# Substitutions in a minibinder against polyhydroxyalkanoic acid synthase

The starting design was a 90-residue, three-helix minibinder modelled against polyhydroxyalkanoic acid synthase, or possibly a single domain of it.

Target sequence: MSSIDIRHDHSRTPAQARAAIEDAARKLTDRYGIASHWEGDTLRIARAGVDGAINLLPQQVQVTAELGFLLSAMQPMVESEIRRLLAEKLA

Starting design: MAPLEGMSRRERRRERRRMRREERRRRREVRRLSKEAYADLIELAYALGDPSLAEMFKREAKRPPTEEALGIALIGVAILHIIYALRKMQ

In silico complex, binder last:
Amino acid sequence: MSSIDIRHDHSRTPAQARAAIEDAARKLTDRYGIASHWEGDTLRIARAGVDGAINLLPQQVQVTAELGFLLSAMQPMVESEIRRLLAEKLA
Amino acid sequence: MAPLEGMSRRERRRERRRMRREERRRRREVRRLSKEAYADLIELAYALGDPSLAEMFKREAKRPPTEEALGIALIGVAILHIIYALRKMQ
């Protein structure tokens, strides 16, 4: 089973980090009709093919997801590029 | 007795047509959302100053759209949007 676990360190306040997550969630809802809801410090996102979570941690935002079988070969390349971008842009 | 016992030939034909119609609608919806998701990814990649990432998304957009591929693309949109939003708060 393919899964994503991407972490992004930040130096923003918890309120700023929560606002960034909510901004992304609004885009997913407005553009893609995807519902989300908070469970404590975790924003849960569910749709067909993906069970995802965005975790608000003290100095980190973590995105996790369980993926379908067909994307296993593509997922490592996309994840690697996103991790590289995080290391370059916000470290 | 065959599957769908109790259904006439007319009823089975009508049900098959409905199922095919629903399947076509779902495929169109996945194609539409996938196109939009990859457009968002490409735009965000450029906004974050990474044209090589944008080119990677352009290549991935050419793969057959599936529910699973759409899911990965939407996770990518969320991630890049969060990064972009955090950068704008400086």
């Amino acid at each position: 089973m393919s899964s994503i676990d991407i972490r992004h360190d930040h130096s923003r306040t918890p309120a700023q980090a929560r606002a960034a997550i909510e901004d992304a969630a609004r885009k997913l809802t407005d553009r893609y009709g995807i519902a989300s809801h908070w469970e404590g410090d975790t924003l849960r996102i569910a749709r067909a093919g993906v069970d995802g979570a965005i975790n608000l941690l003290p100095q980190q935002v973590q995105v996790t997801a369980e993926l379908g079988f067909l994307l296993s070969a593509m997922q490592p390349m996309v994840e690697s590029e996103i991790r590289r971008l995080l290391a370059e842009k916000l470290a | 007795m065959a599957p769908l016992e109790g259904m006439s030939r007319r009823e089975r034909r009508r049900e098959r047509r409905r199922m095919r119609r629903e399947e076509r609608r779902r495929r169109r919806e996945v194609r539409r959302l996938s196109k939009e998701a990859y457009a968002d990814l490409i735009e965000l990649a450029y906004a974050l100053g990474d044209p090589s990432l944008a080119e990677m998304f352009k290549r991935e957009a050419k793969r057959p759209p599936t529910e699973e591929a759409l899911g990965i693309a939407l996770i990518g949109v969320a991630i890049l949007h969060i990064i972009y939003a955090l950068r704008k708060m400086q």

All structures and binding effects described here were computed, and none was measured.

Binder helix 3 lay across the target's strands and helices, touching nonpolar residues such as A20, A24, V63 and L86. Helix 1 met target K27, R31 and Y32, while helix 2 rested near target E81. Each design was made from, and compared with, the best one so far, called the parent. Substitutions always refer to the binder.

## L80R/I83A

In helix 3, L80 grazed target L85, and I83 packed against target L86 and L90. The design was a much poorer predicted binder, with no reliable pose. A charge beside target leucines, the loss of nonpolar bulk, or both may have been responsible.

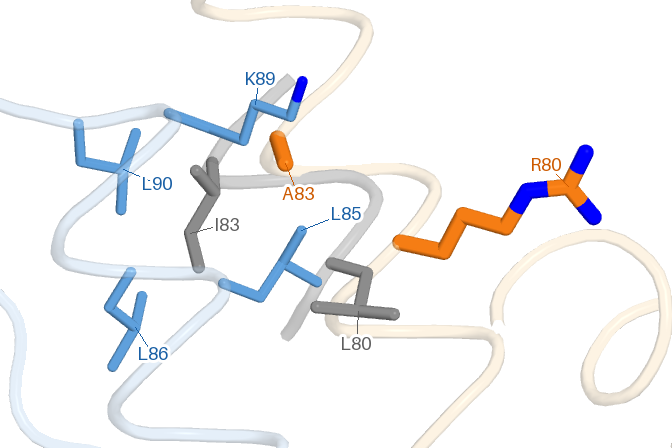
L80R and I83A near target L85, L86 and L90, with old side chains gray, new ones orange and target residues blue. The close-ups each come from a single predicted structure, whose polar contacts are dashed; the text counts only contacts that most of the models share.

## H81Q/A85E/M89Q

Binder H81 lay against target D23, A24 and K27, and A85 against target A20. Just beyond helix 3, M89 covered target Q16, A19 and A20. Together the substitutions gave a poorer predicted binder that could not be placed confidently. Removing the histidine ring or adding polarity over the target's alanines may have weakened packing.

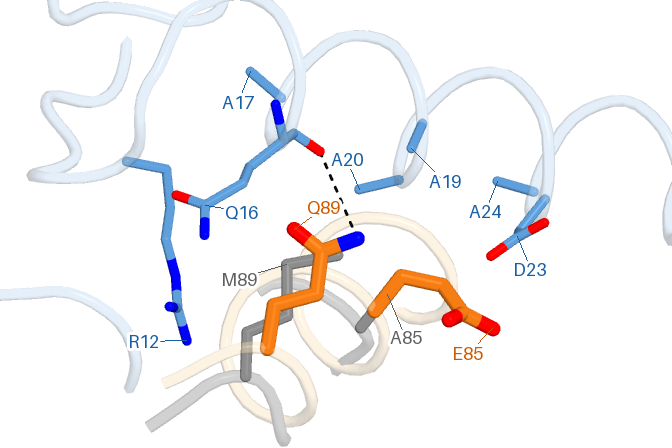
A85E and M89Q near target Q16, A19, A20 and D23.

## A37P/L53M

A37, in helix 1, packed on target Y32 and shared a backbone hydrogen bond with it; L53, in helix 2, touched target E81. A much poorer predicted binder resulted, without a dependable pose. Proline lacks an amide hydrogen and distorts helices, making it the likelier cause, although it was not tested alone.

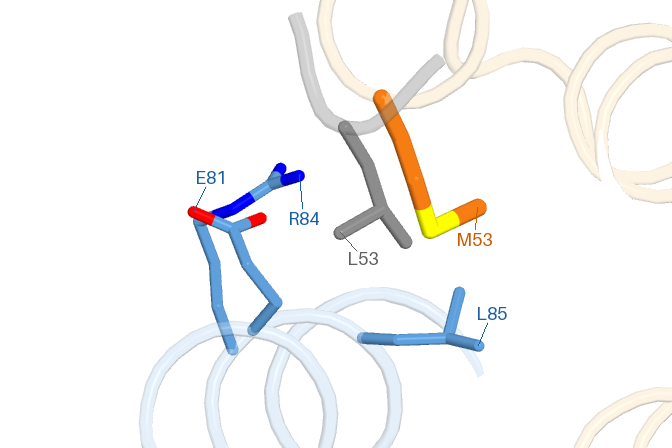
L53M near target E81, R84 and L85.

## E67D/A78I/I83Q

Along helix 3, E67 formed a salt bridge and a backbone hydrogen bond with target R47. A78 lightly touched target A24 and L28, and I83 met target L86 and L90. This was a poorer predicted binder, and its placement was uncertain. A shorter acid, crowding at position 78 and a polar amide beside leucines were all plausible costs.

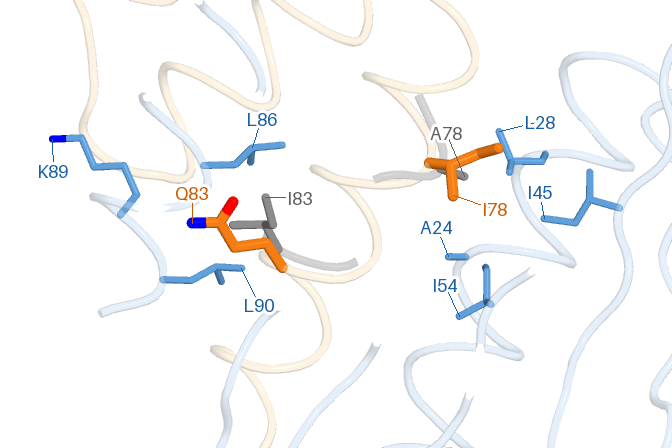
A78I and I83Q near target A24, L28, L86 and L90.

## I79F/A85E/M89Q

I79, midway along helix 3, packed against target V63 and I82, while binder A85 and M89 lay around target A20. The combination was a better predicted binder and became the parent.

F79 kept target V63 and reached I6, R7, H8 and L86, suggesting that the ring filled space isoleucine had left open. Binder Q89 touched target R12, and E85 lay on target A20, close to the like charge of D23. Since A85E/M89Q had also appeared in a poorer design, F79 may have supplied the gain, but it was not isolated.

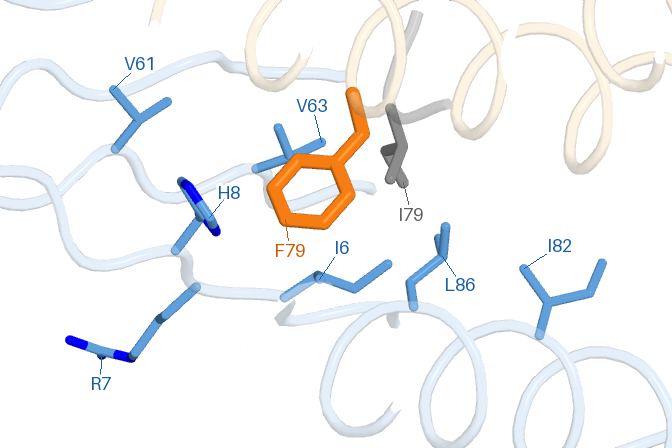
I79F among target I6, R7, H8, V63 and L86.

## E68D/L74K/I75F

In helix 3, E68 touched target L71, L74 rested on target Y32 and I34, and I75 met target A65. Substituting all three produced a much poorer predicted binder with no trustworthy pose. Lysine may have been costly to bury on a nonpolar patch, and phenylalanine may have been too large for its site.

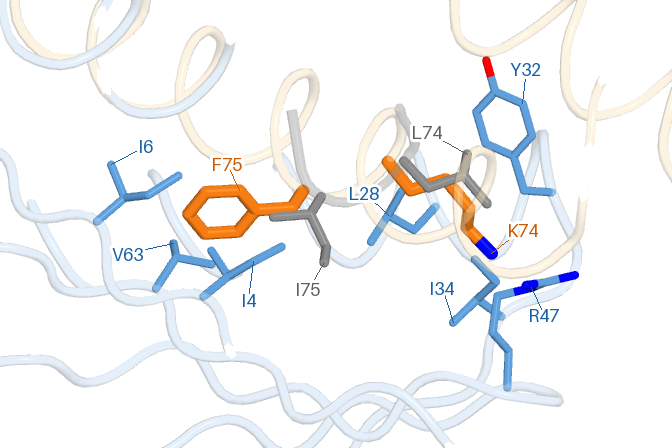
L74K and I75F overlaid on the parent's pose, near target I4, Y32, I34 and R47.

## V77Q

V77, in helix 3, packed against target K27. This substitution alone made a much poorer predicted binder, and no convincing pose emerged. The position probably suited a compact nonpolar side chain better than a longer polar one.

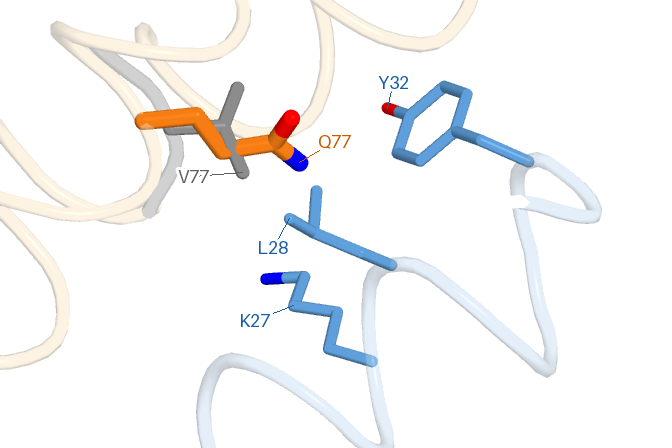
V77Q overlaid on the parent's pose, near target K27, L28 and Y32.

## E67M/L74K/F79K

Binder E67 paired with target R47, L74 covered target Y32 and I34, and F79 sat among target I6, H8, V63 and L86. The design was a far poorer predicted binder and lacked a reliable placement. It removed an ion pair and put lysines at largely nonpolar sites, where burying charge was probably unfavorable.

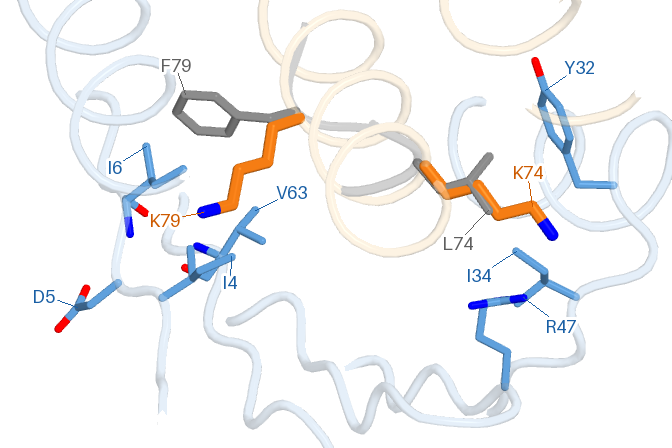
L74K and F79K overlaid on the parent's pose, near target I6, Y32, I34 and V63.

## M56W/I83Y

M56, in helix 2, touched target L85, and I83 packed on target H8 and L90. With aromatic residues at both positions, the design was a poorer predicted binder.

W56 met target M77 and E81. Y83 lay against target K89 and L90 and hydrogen-bonded to the K89 backbone. Elsewhere, binder D40 stopped packing on target R31, and binder E67 lost its salt bridge. The bulky rings may have disturbed the wider fit.

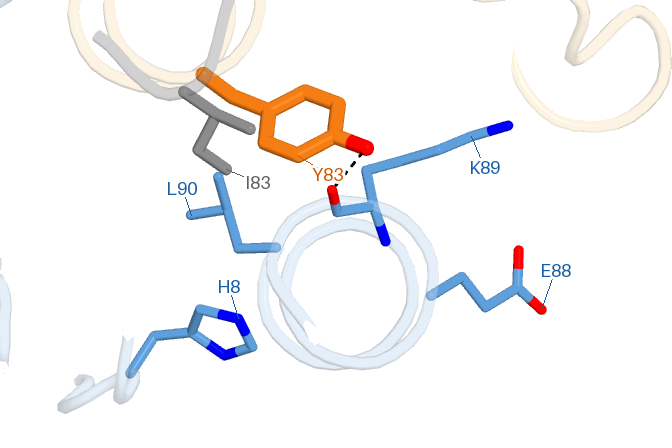
I83Y near target H8, K89 and L90.

## I83V

Binder I83, which lay between target H8 and L90, was shortened by one carbon. The result was a better predicted binder, carried forward as the parent.

V83 packed only on target H8. Binder L74 regained an earlier contact with target L28, while binder D40 and I75 stopped packing on target K27 and A65, respectively. The contacts did not clearly explain the gain, though a smaller nonpolar residue may have let helix 3 settle more easily.

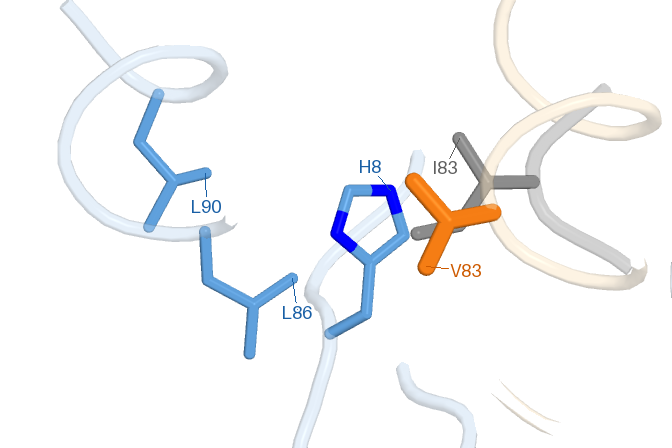
I83V near target H8, L86 and L90.

## E67Q/E68Q/L86F

Binder E67 was paired with target R47, and E68 touched target L71. Near the end of helix 3, L86 nestled among target H8, H10, R12, A17 and A20, with a backbone hydrogen bond to R12. The design proved a much poorer predicted binder, with no credible pose. Phenylalanine may have overfilled the leucine's site, although neutralizing the glutamates could also have contributed.

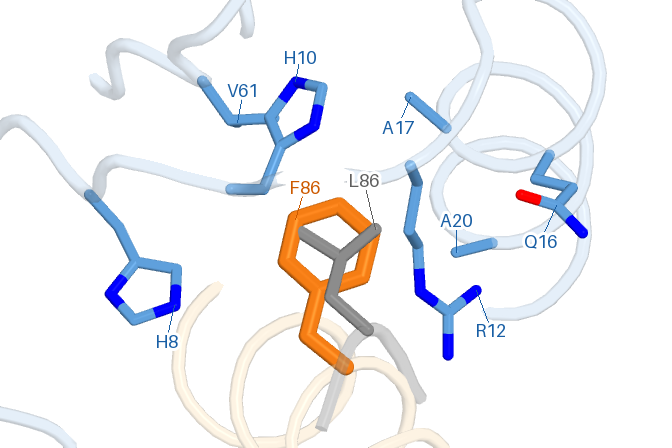
L86F among target H8, H10, R12, A17 and A20.

## A69M/V83S

In helix 3, A69 brushed target L71 and M74, and V83 packed on target H8. The pair yielded a poorer predicted binder.

M69 gained packing against target M74, but S83 scarcely reached target H8, and binder E67 lost its backbone hydrogen bond to target R47. Serine was perhaps too small and polar to replace valine.

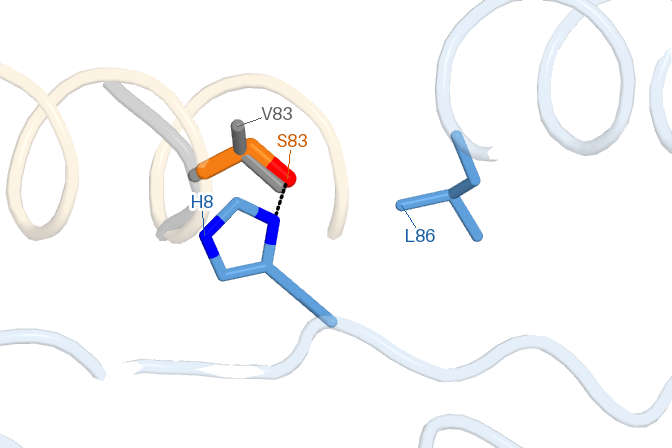
V83S near target H8 and L86.

## E60Y

E60, in helix 2, made only a glancing contact with target M77. The tyrosine design was about as good a predicted binder as the parent, which was retained.

Y60 packed on target E81 and hydrogen-bonded to it. Binder Q89 exchanged its hydrogen bond to target R12 for a backbone one. The added contacts may have done little more than repay the cost of displacing water from the glutamate.

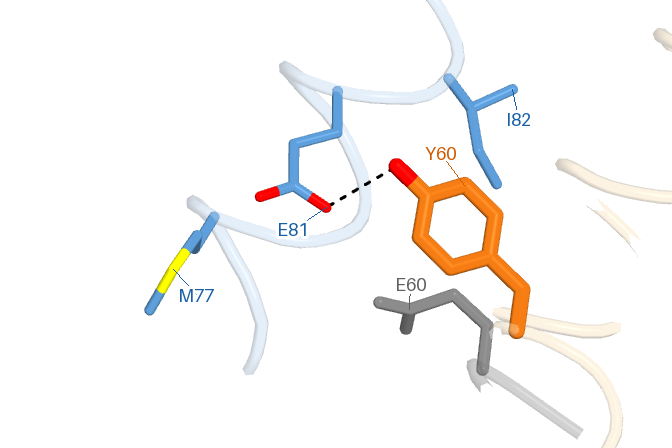
E60Y near target M77, E81 and I82.

## M56Q/G71N

M56, in helix 2, lay against target E81, and G71, in helix 3, was only just in contact with target R47 and V50. This design was a better predicted binder and replaced the parent.

Q56 still packed on target E81, while N71 hydrogen-bonded to target R47 and packed on V50. Binder I75 gained target I4 and A65, and binder L74 traded target L28 for R47. Binder E67 lost both bonds to R47, so that salt bridge appeared dispensable here. Asparagine may have filled the gap left by glycine, and glutamine may have suited its charged neighbor; their contributions were not separated.

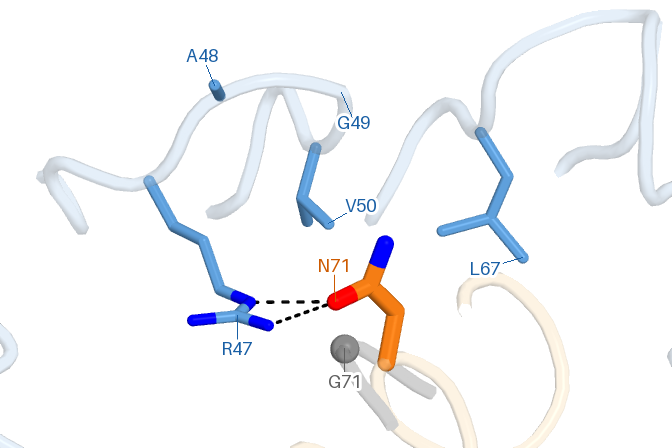
G71N near target R47, A48 and V50.

## D40Q/R87Q

D40, in helix 1, formed salt bridges with target K27 and R31 and a hydrogen bond with Y32. R87, in helix 3, bonded to the backbone of target K89. Replacing both gave a much poorer predicted binder whose pose could not be established. A neutral amide probably could not replace aspartate between basic residues, though R87Q may have added to the loss.

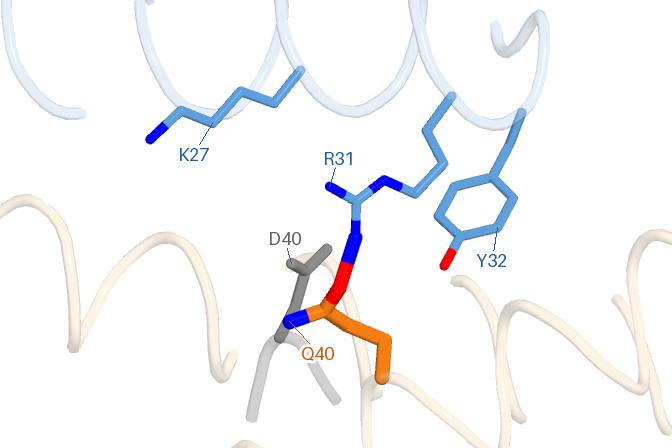
D40Q near target K27, R31 and Y32.

## E68V/I82M

Binder E68 packed on target L71 and hydrogen-bonded to its backbone. Binder I82 was surrounded by target A20, I21, A24, I54 and V61. The outcome was a far poorer predicted binder with a shifted pose.

V68 touched target L71 and V78 but lost the hydrogen bond, and M82 no longer packed on target A24 or I54. Binder L53 and Q56 left target E81, and new contacts elsewhere, including a salt bridge from binder R63 to E81, did not compensate. Flexible methionine may have filled the pocket less well than branched isoleucine.

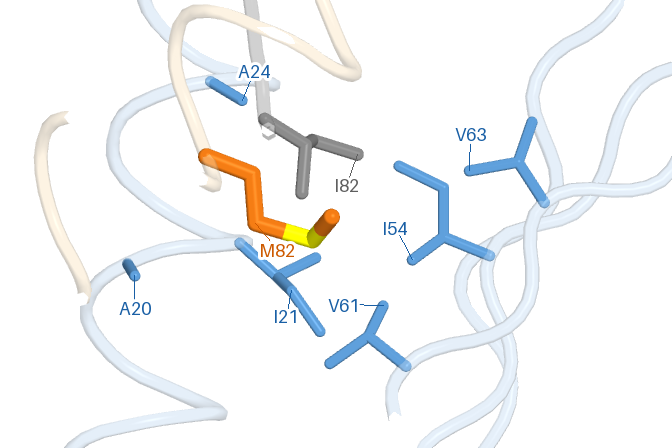
I82M among target A20, I21, A24, I54 and V61.

## S52Y/E67K

Both residues were peripheral: S52, in helix 2, skimmed target R84, and E67 now only grazed target A48. The design was a poorer predicted binder.

Y52 packed on target K89, while K67 remained marginal. Binder D50, L53 and E60 lost packing on target L85, E81 and M77, respectively. Tyrosine may have nudged helix 2 away, and a positive charge near target R47 may also have been unfavorable.

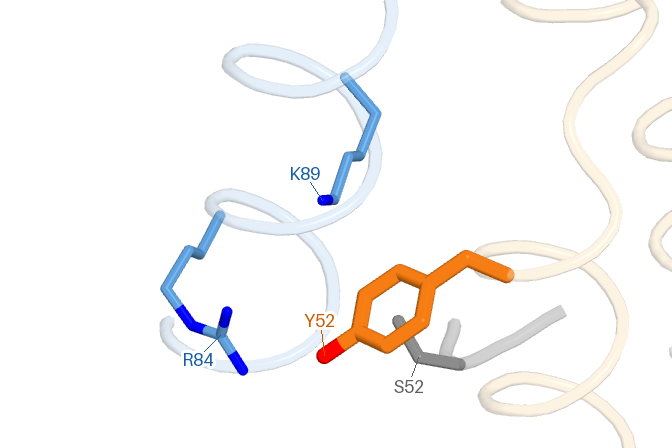
S52Y near target R84 and K89.

## E67L/R87Q

Binder E67 lay loosely beside target A48, and R87 hydrogen-bonded to the target K89 backbone. These substitutions also made a poorer predicted binder.

L67 and Q87 made only faint contacts, and the bond to K89 disappeared. Binder N71 gained a bond to the target A48 backbone, but binder H81 lost one to target K27, and binder L53 left target L85. Glutamine may have been too short to stand in for arginine.

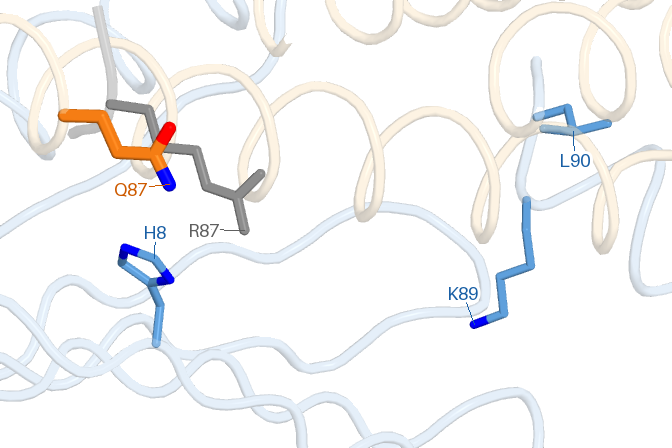
R87Q near target H8, K89 and L90.

## V77Q in the later parent

Binder V77 now only brushed target K27 and Y32. Glutamine again gave a much poorer predicted binder without a reliable pose. Such light contacts did not explain the loss; valine may have supported the binder's own packing.

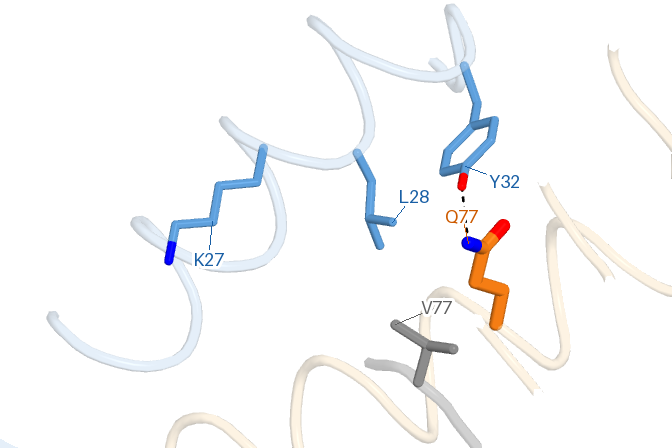
V77Q overlaid on the parent's pose, near target K27, L28 and Y32.

## Final design and target preferences

The best design carried M56Q/G71N/I79F/I83V/A85E/M89Q. It was a far better predicted binder than the starting design, with a confidently modelled interface.

Final sequence: MAPLEGMSRRERRRERRRMRREERRRRREVRRLSKEAYADLIELAYALGDPSLAEQFKREAKRPPTEEALNIALIGVAFLHIVYELRKQQ

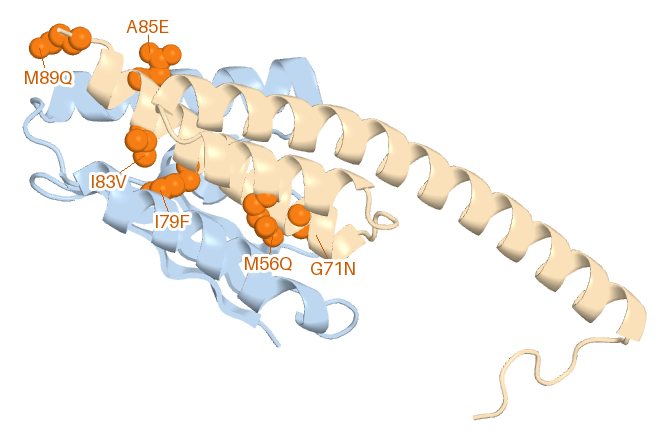
The final complex, with the target pale blue, the binder pale orange and side chains differing from the start as orange spheres.

The predictions favored a closely fitted, largely nonpolar face on binder helix 3. It placed an aromatic ring at position 79 against target I6, H8 and V63, isoleucine at 82 among target I21, A24 and I54, and leucine at 86 beside target H10 and A17. Binder L74, I75 and H81 extended this face. Only the preferences for valine over isoleucine at 83 and over glutamine at 77 were isolated; the others were inferred from combined substitutions.

Around that face, the favored design had an acid at binder position 40 between target K27 and R31, and binder E36 and A37 against target Y32. Asparagine at 71 met target R47, glutamine at 56 met target E81, and binder E68 and R87 hydrogen-bonded to the target backbone.

The predictions disfavored designs with lysine on the nonpolar face, proline in helix 1, glutamine at 77, or tiny, polar or aromatic residues at 83. Bulky additions at the edges made new contacts but brought no predicted gain.